User: What surface of the target, a bacterial YebG family protein, does this minibinder cover?

Target: MAVITRYVVEHKGVEKFVTADKKEADQYDKMLDVADNLSEYIEGKGIKIEQSVLEELSIMLSKNKDSLSKLLKGITADVLLTEEKADVVDIEAKKAKKA

Starting binder: SELEELIKKALKSIFPGAPGNRKIIVEAGNLIYVAGKLAKKNKKGEYDVEIKILRIKDGKFEEVKKEKVIAKSKDEAEEKLKKALLEEVKKDQQ

Co-folded model of the target and the binder:
Amino acid sequence: MAVITRYVVEHKGVEKFVTADKKEADQYDKMLDVADNLSEYIEGKGIKIEQSVLEELSIMLSKNKDSLSKLLKGITADVLLTEEKADVVDIEAKKAKKA
Amino acid sequence: SELEELIKKALKSIFPGAPGNRKIIVEAGNLIYVAGKLAKKNKKGEYDVEIKILRIKDGKFEEVKKEKVIAKSKDEAEEKLKKALLEEVKKDQQ
Repeated sequence: MAVITRYVVEHKGVEKFVTADKKEADQYDKMLDVADNLSEYIEGKGIKIEQSVLEELSIMLSKNKDSLSKLLKGITADVLLTEEKADVVDIEAKKAKKA
Repeated sequence: SELEELIKKALKSIFPGAPGNRKIIVEAGNLIYVAGKLAKKNKKGEYDVEIKILRIKDGKFEEVKKEKVIAKSKDEAEEKLKKALLEEVKKDQQ
């Protein structure tokens, strides 16, 4: 008997990510946990921001936490954004060769 | 499709708006199950877990299980959900 399982990752009642891979679902859930903590911290510091914008910002920061850490250590945004563009091109080239 | 819309309605009916919870879809033969849990940390550092399982059949969904359990971790809570879900699948295959 074939049983097909899919994990539906939600955030505040909204579907964000669907995968058959439990590890991917776990990683996405952990990313959302970090985003929620970022939102809580930002609100705790008294910045008033519309909730949908705060959610979007916090998720973006969580997905890019390695770059955020580098920014806090003094690496500039233009360097990091340039590196991120180069990484995307390399990934696209590797996908094309496997096709 | 009408099936995809029914699945979406079932997903939304389980613990709507609960933060940080994920749901599980299981397809077994011509039956589809949608399951979710709500886990809240209690004063002992364990989790009070509520489980709901819906079955999609004949153009509609119905609740086939509602259960409250204790789990020592979020992973254990999900394993208990998966076990309960697979038990429901086995019952329908017999």

Expert: It covers the target's N-terminal strand and the neighbouring helix, which carries K22, D26, D29 and D33. The binder's first strand pairs with target I4, R6 and V8 through backbone hydrogen bonds. All structures and outcomes here come from computational predictions of the interface, not measurements.

User: Is the interaction likely to be reinforced by G20R and E78N?

Expert: Yes, likely reinforced, making this the current lead. Binder G20 has no stable contact, whereas arginine packs against target H11 and L32 and forms salt bridges with D29, D33 and D36. N78 removes a negative charge near target D26, and the backbone pairing extends to target E10 and K12. Both substitutions plausibly suit this acidic helix.

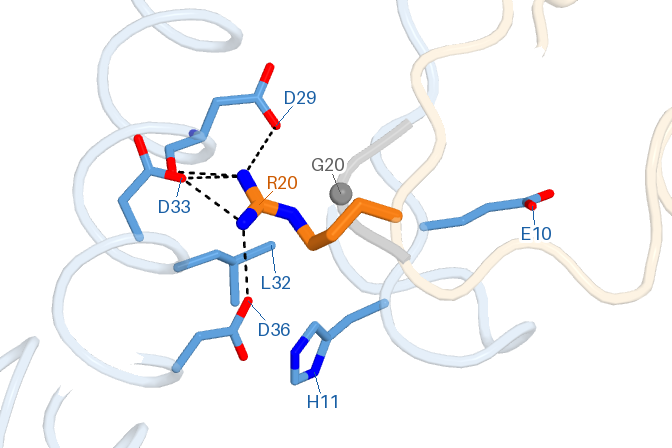
G20R beside target D29, D33 and D36, with the old side chain gray, the new one orange and target residues blue. In every panel, a dashed line is a polar contact in that particular model; the text follows the consensus of the predictions, so the two can differ.

User: How do N21R, R22Y and G29T affect recognition?

Expert: Predicted recognition suffers greatly, so the lead stays. Binder N21 touches target E10, R22 bridges to D26 and D29, and G29 grazes M1 and A2. The variant cannot be placed reliably, leaving the cause open.

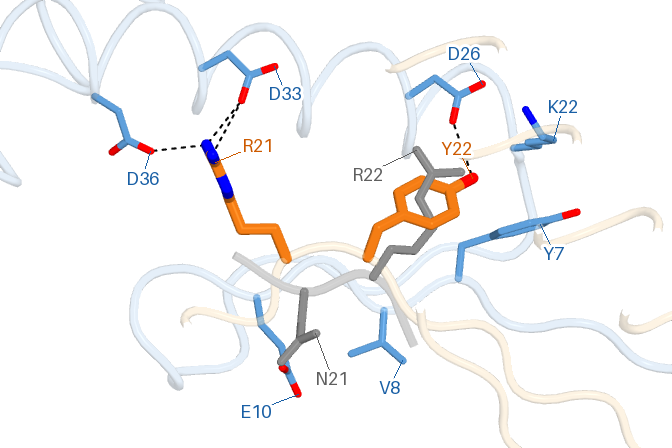
R22Y and N21R near target Y7, E10 and D26.

User: How would you describe the impact of R22V and N78D?

Expert: Positive, most likely, and both carry forward. Binder R22 has salt bridges but also sits near the target's positive K22. Valine instead packs against target Y7 and D29. D78, replacing an asparagine that only brushes target D29, bridges to K22, although it lies near D26. Better packing and charge matching around that lysine may outweigh the lost bridges.

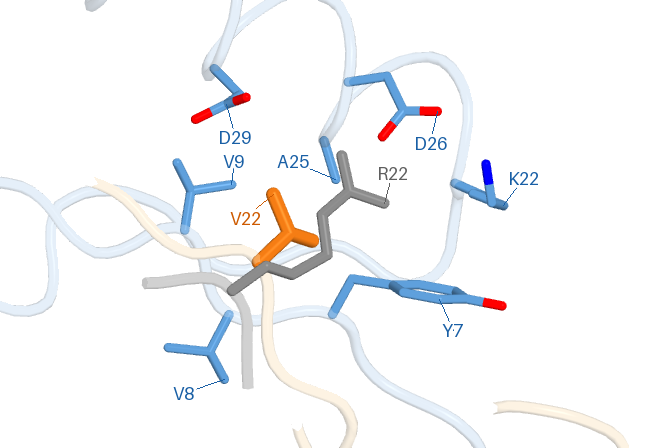
R22V among target Y7, K22, D26 and D29.

User: Are A18S and V89G an upgrade?

Expert: No, more of a predicted sidegrade, and neither is kept. Binder residue 18 just grazes target G13 either way, and residue 89 makes no lasting contact.

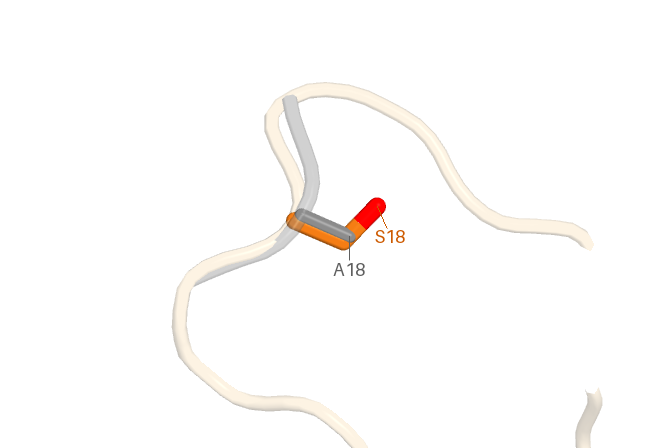
A18S, with no target residue close enough to draw.

User: Would R20L and D78E reinforce the interaction?

Expert: No, they likely undermine it. Binder L20 still packs against target H11, L32 and D33 but loses arginine's salt bridges and its hydrogen bond to the D29 backbone. E78 keeps the bridge to target K22 while packing less. Packing alone probably serves the acidic patch poorly.

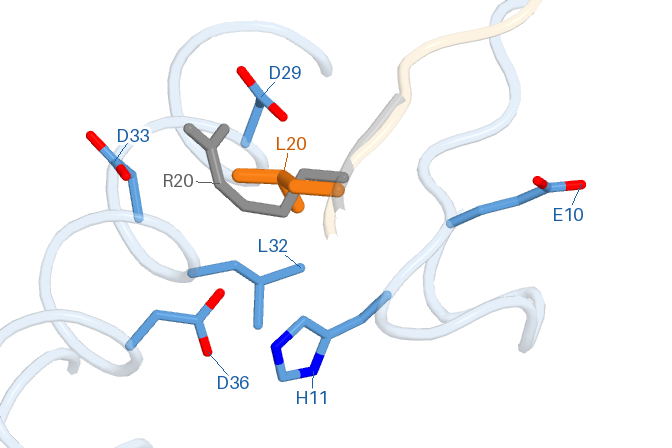
R20L facing target H11, D29, L32 and D33.

User: Could you help me understand the effect of I24Y, I25Y and E27K?

Expert: Modelled recognition suffers badly, with no dependable bound arrangement. In the current lead, binder I24 rests on target Y7, I25 on R6 and V8, and E27 pairs with I4. Two adjacent tyrosines might crowd the strand, but no substitution is isolated.

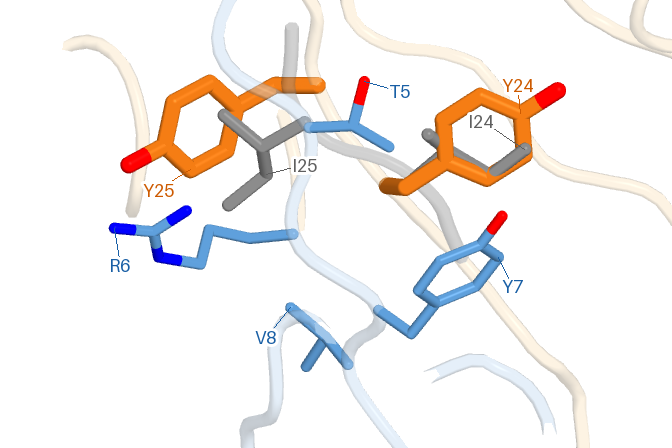
I25Y and I24Y alongside target R6, Y7 and V8.

User: What is the impact of V22Y and V26F?

Expert: Strongly negative, most likely. Binder Y22 keeps touching target Y7, trades D29 for V9 and hydrogen-bonds to D26. F26 packs on target V3, which valine only skims. These contacts don't explain the drop, though tyrosine may be too bulky between the target's strand and helix.

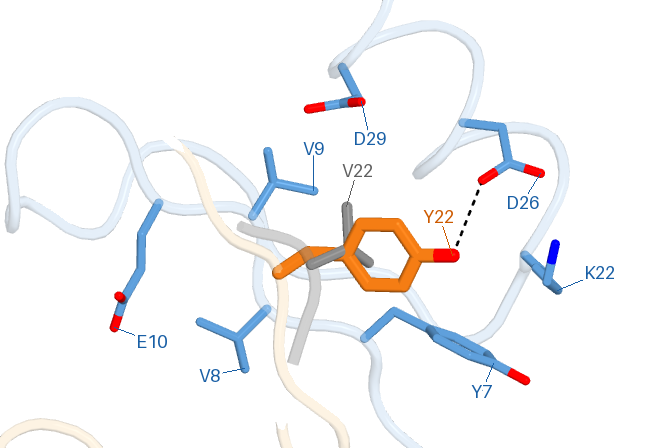
V22Y near target Y7, V9 and D26.

User: Is R20M with D78Y an upgrade?

Expert: No, a large predicted downgrade. Binder M20 lies against target D29, L32 and D33 without salt bridges. Y78 hydrogen-bonds to target Y7 but gives up the bridge to K22, while binder V22 shifts from Y7 to V9. Lost charge pairing and disturbed packing could both contribute.

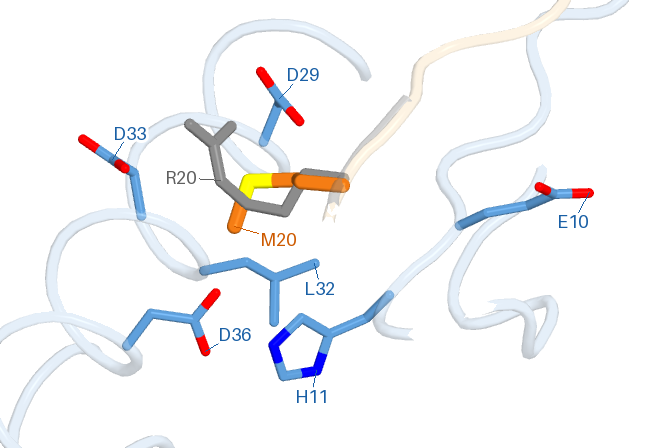
R20M beside target D29, L32 and D33.

User: Are E27R and Q93F likely to reinforce the interaction?

Expert: No, it is likely left as is, and so is the lead. Binder residue 27 holds target I4 through its backbone, which a charge reversal can preserve. F93 packs on target M1 just as glutamine does.

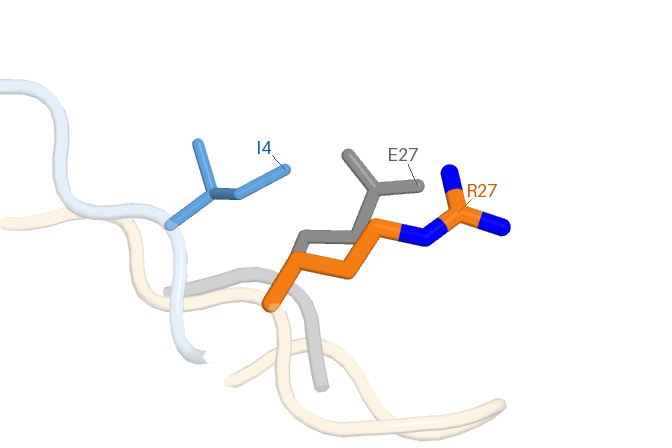
E27R next to target I4.

User: I wonder what I25E and E27Y do to recognition.

Expert: It looks essentially the same in the predictions, so neither is adopted. Binder E25 replaces packing on target R6 with a salt bridge and still touches V8. Y27 adds a hydrogen bond to R6, and both backbone pairings survive. Exposed polar contacts may gain little because they compete with water.

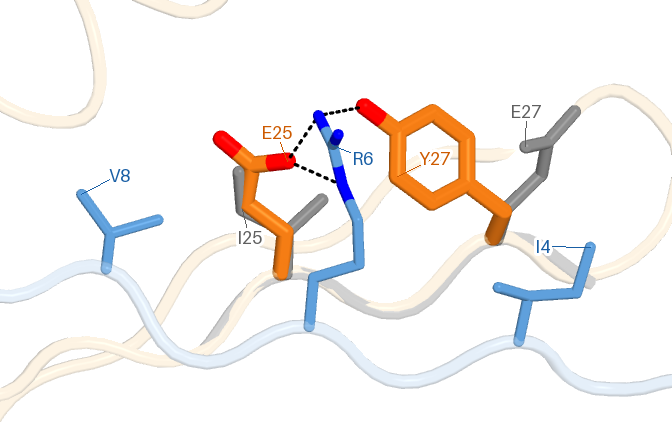
I25E and E27Y across from target I4, R6 and V8.

User: How would you describe the impact of N21I, K66D and Q93Y?

Expert: Positive, most likely, and all three join the current lead. Binder I21 retains the backbone bond to target E10 and adds packing there. Y93 touches target M1 as before, and residue 66 stays out of contact. Isoleucine's extra packing and preference for strands offer a plausible reason, though the credit cannot be separated.

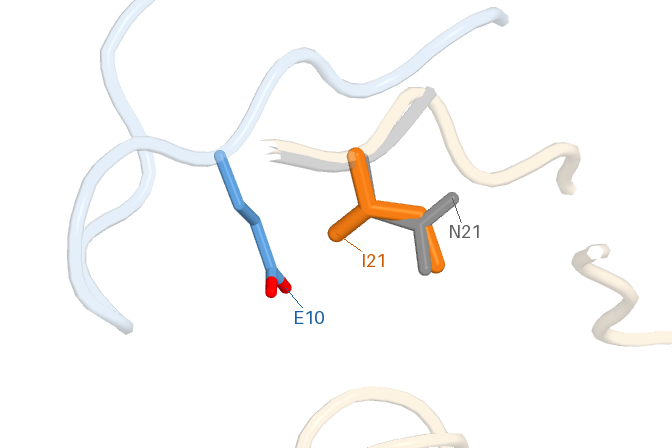
N21I against target E10.

User: Are K23E and I25V an upgrade?

Expert: No, a steep predicted downgrade. Binder K23 forms a salt bridge with target E10, whereas E23 puts two negative charges together. The shorter V25 still touches target R6 but no longer V8, and binder V22 loses target Y7. Repulsion and thinner packing probably add up.

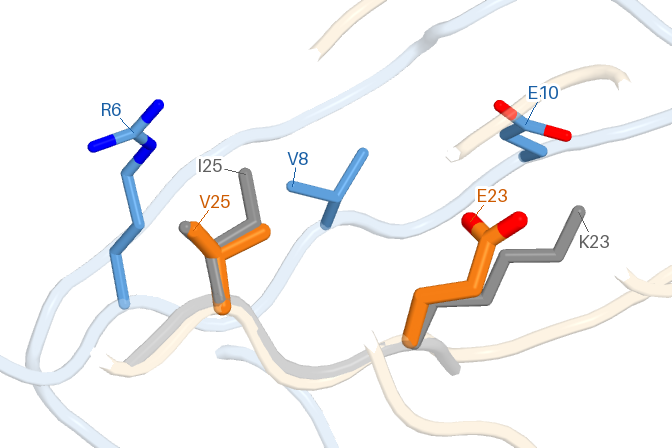
K23E and I25V opposite target R6, V8 and E10.

User: Is the interaction likely to be reinforced by D78T and Y93L?

Expert: No, likely undermined. Binder T78 hardly reaches target K22, losing aspartate's packing and salt bridge, while L93 still rests on target M1. The loosened contact with the lysine is the more visible explanation.

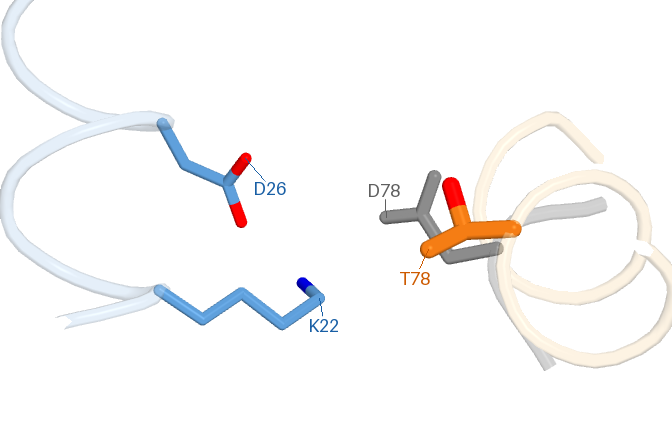
D78T near target K22 and D26.

User: What happens to recognition with V26F and D78H?

Expert: It is predicted to stay about the same, and the lead stands. Binder H78 drops both the bridge to target K22 and the repulsion from D26, but keeps packing on K22. F26 packs on target V3 and T5, and binder G29 gains a backbone bond to A2, so gains may offset losses. This also makes V22Y the likelier cause of the drop when it accompanies V26F.

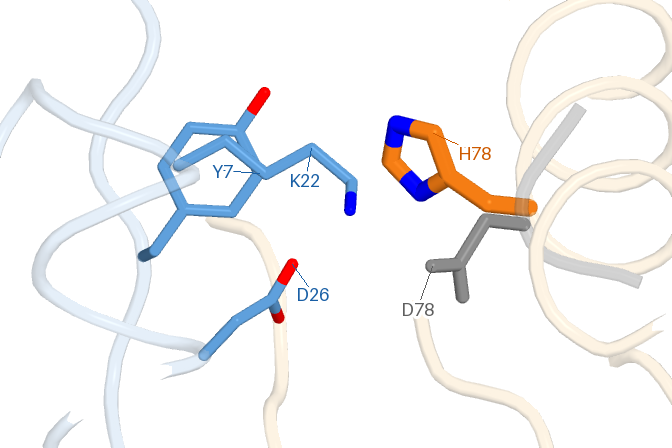
D78H near target Y7, K22 and D26.

User: And the impact of V22A, E27I and D78Q?

Expert: Very negative, most likely. Binder A22 loses valine's packing on target Y7 and D29, and Q78 scarcely touches Y7 or K22, forming no salt bridge. I27 adds packing on target I4, apparently too little to compensate for the looser fit.

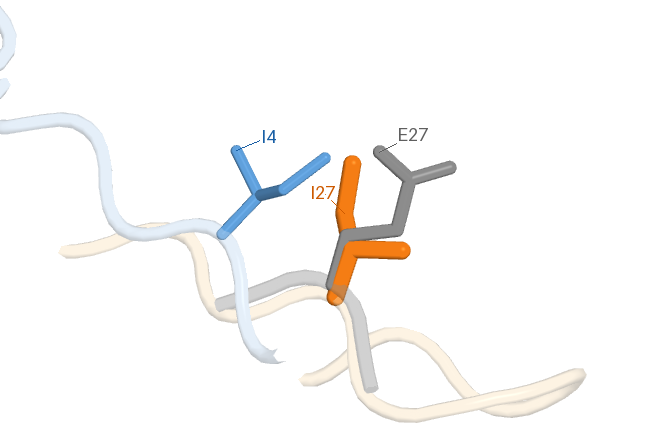
E27I beside target I4.

User: Is E27K with G29P an upgrade?

Expert: No, a major predicted downgrade, with no trustworthy placement on the target. In the lead, binder E27 pairs with target I4 and G29 brushes M1 and A2. Since arginine is tolerated at 27, proline's rigid backbone is a reasonable suspect, but E27K also appears in another variant that cannot be placed.

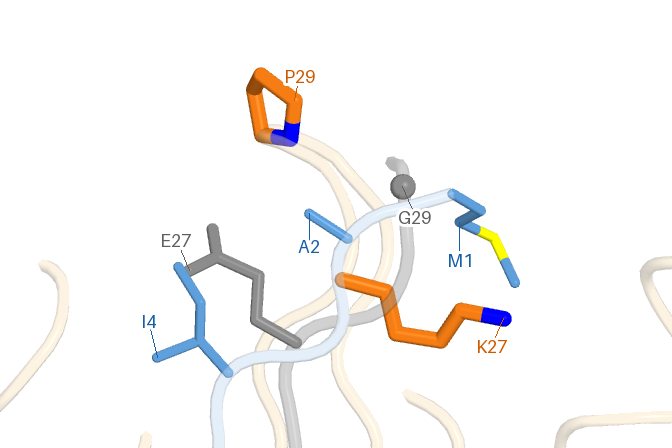
E27K and G29P, laid onto the earlier design's pose, near target M1, A2 and I4.

User: Would K23I and D78W reinforce the interaction?

Expert: No, they likely undermine it severely. Binder I23 keeps the backbone bond to target V8 and packs on E10, but loses the salt bridge. W78 packs on target Y7 and K22 without a bridge, and binder V22 loses Y7. As with Y78, a large ring may displace that valine.

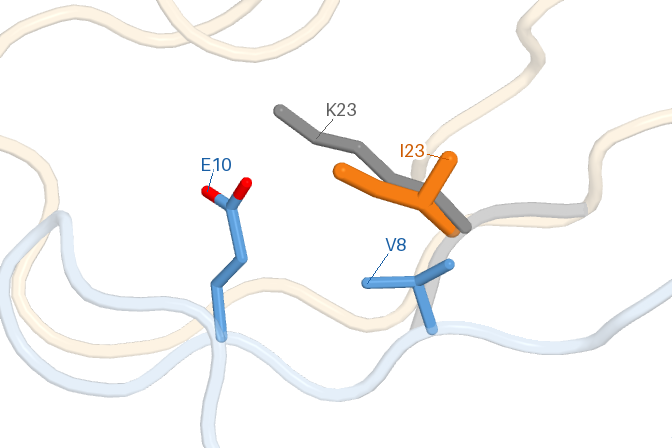
K23I near target V8 and E10.

User: Which design comes out best overall?

Expert: The lead from round eleven, predicted to bind far better than the start, with a confidently modelled interface. It carries G20R, N21I, R22V, K66D, E78D and Q93Y.

Final binder: SELEELIKKALKSIFPGAPRIVKIIVEAGNLIYVAGKLAKKNKKGEYDVEIKILRIKDGKFEEVKDEKVIAKSKDEADEKLKKALLEEVKKDYQ

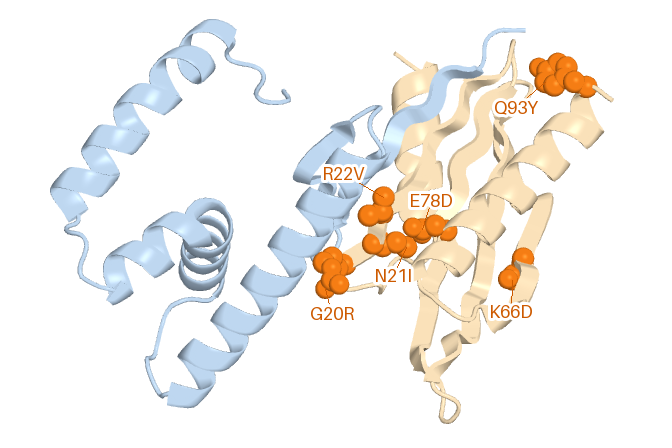
The final complex, with the target pale blue, the binder pale orange and side chains that differ from the start as orange spheres.

User: What does this target want from a binder?

Expert: The predictions favor a strand whose backbone pairs with the target from I4 to K12. Along it, they favor binder arginine 20 for target D29, D33 and D36, and lysine 23 for E10. Branched hydrophobic side chains supply the packing: isoleucine 21 on target E10, valine 22 on Y7, and isoleucines 24 and 25 on Y7, R6 and V8. Binder position 78 suits aspartate against target K22, with histidine tolerated alongside V26F. Position 93 accepts several side chains, and 27 accepts glutamate, arginine or tyrosine.

Because the substitutions come in groups, the warnings are inferences. The predictions argue against losing the positive charge at binder 20 or 23, tyrosine or alanine at 22, the largest aromatic rings at 78, paired tyrosines at 24 and 25, and lysine at 27 or replacements for glycine 29.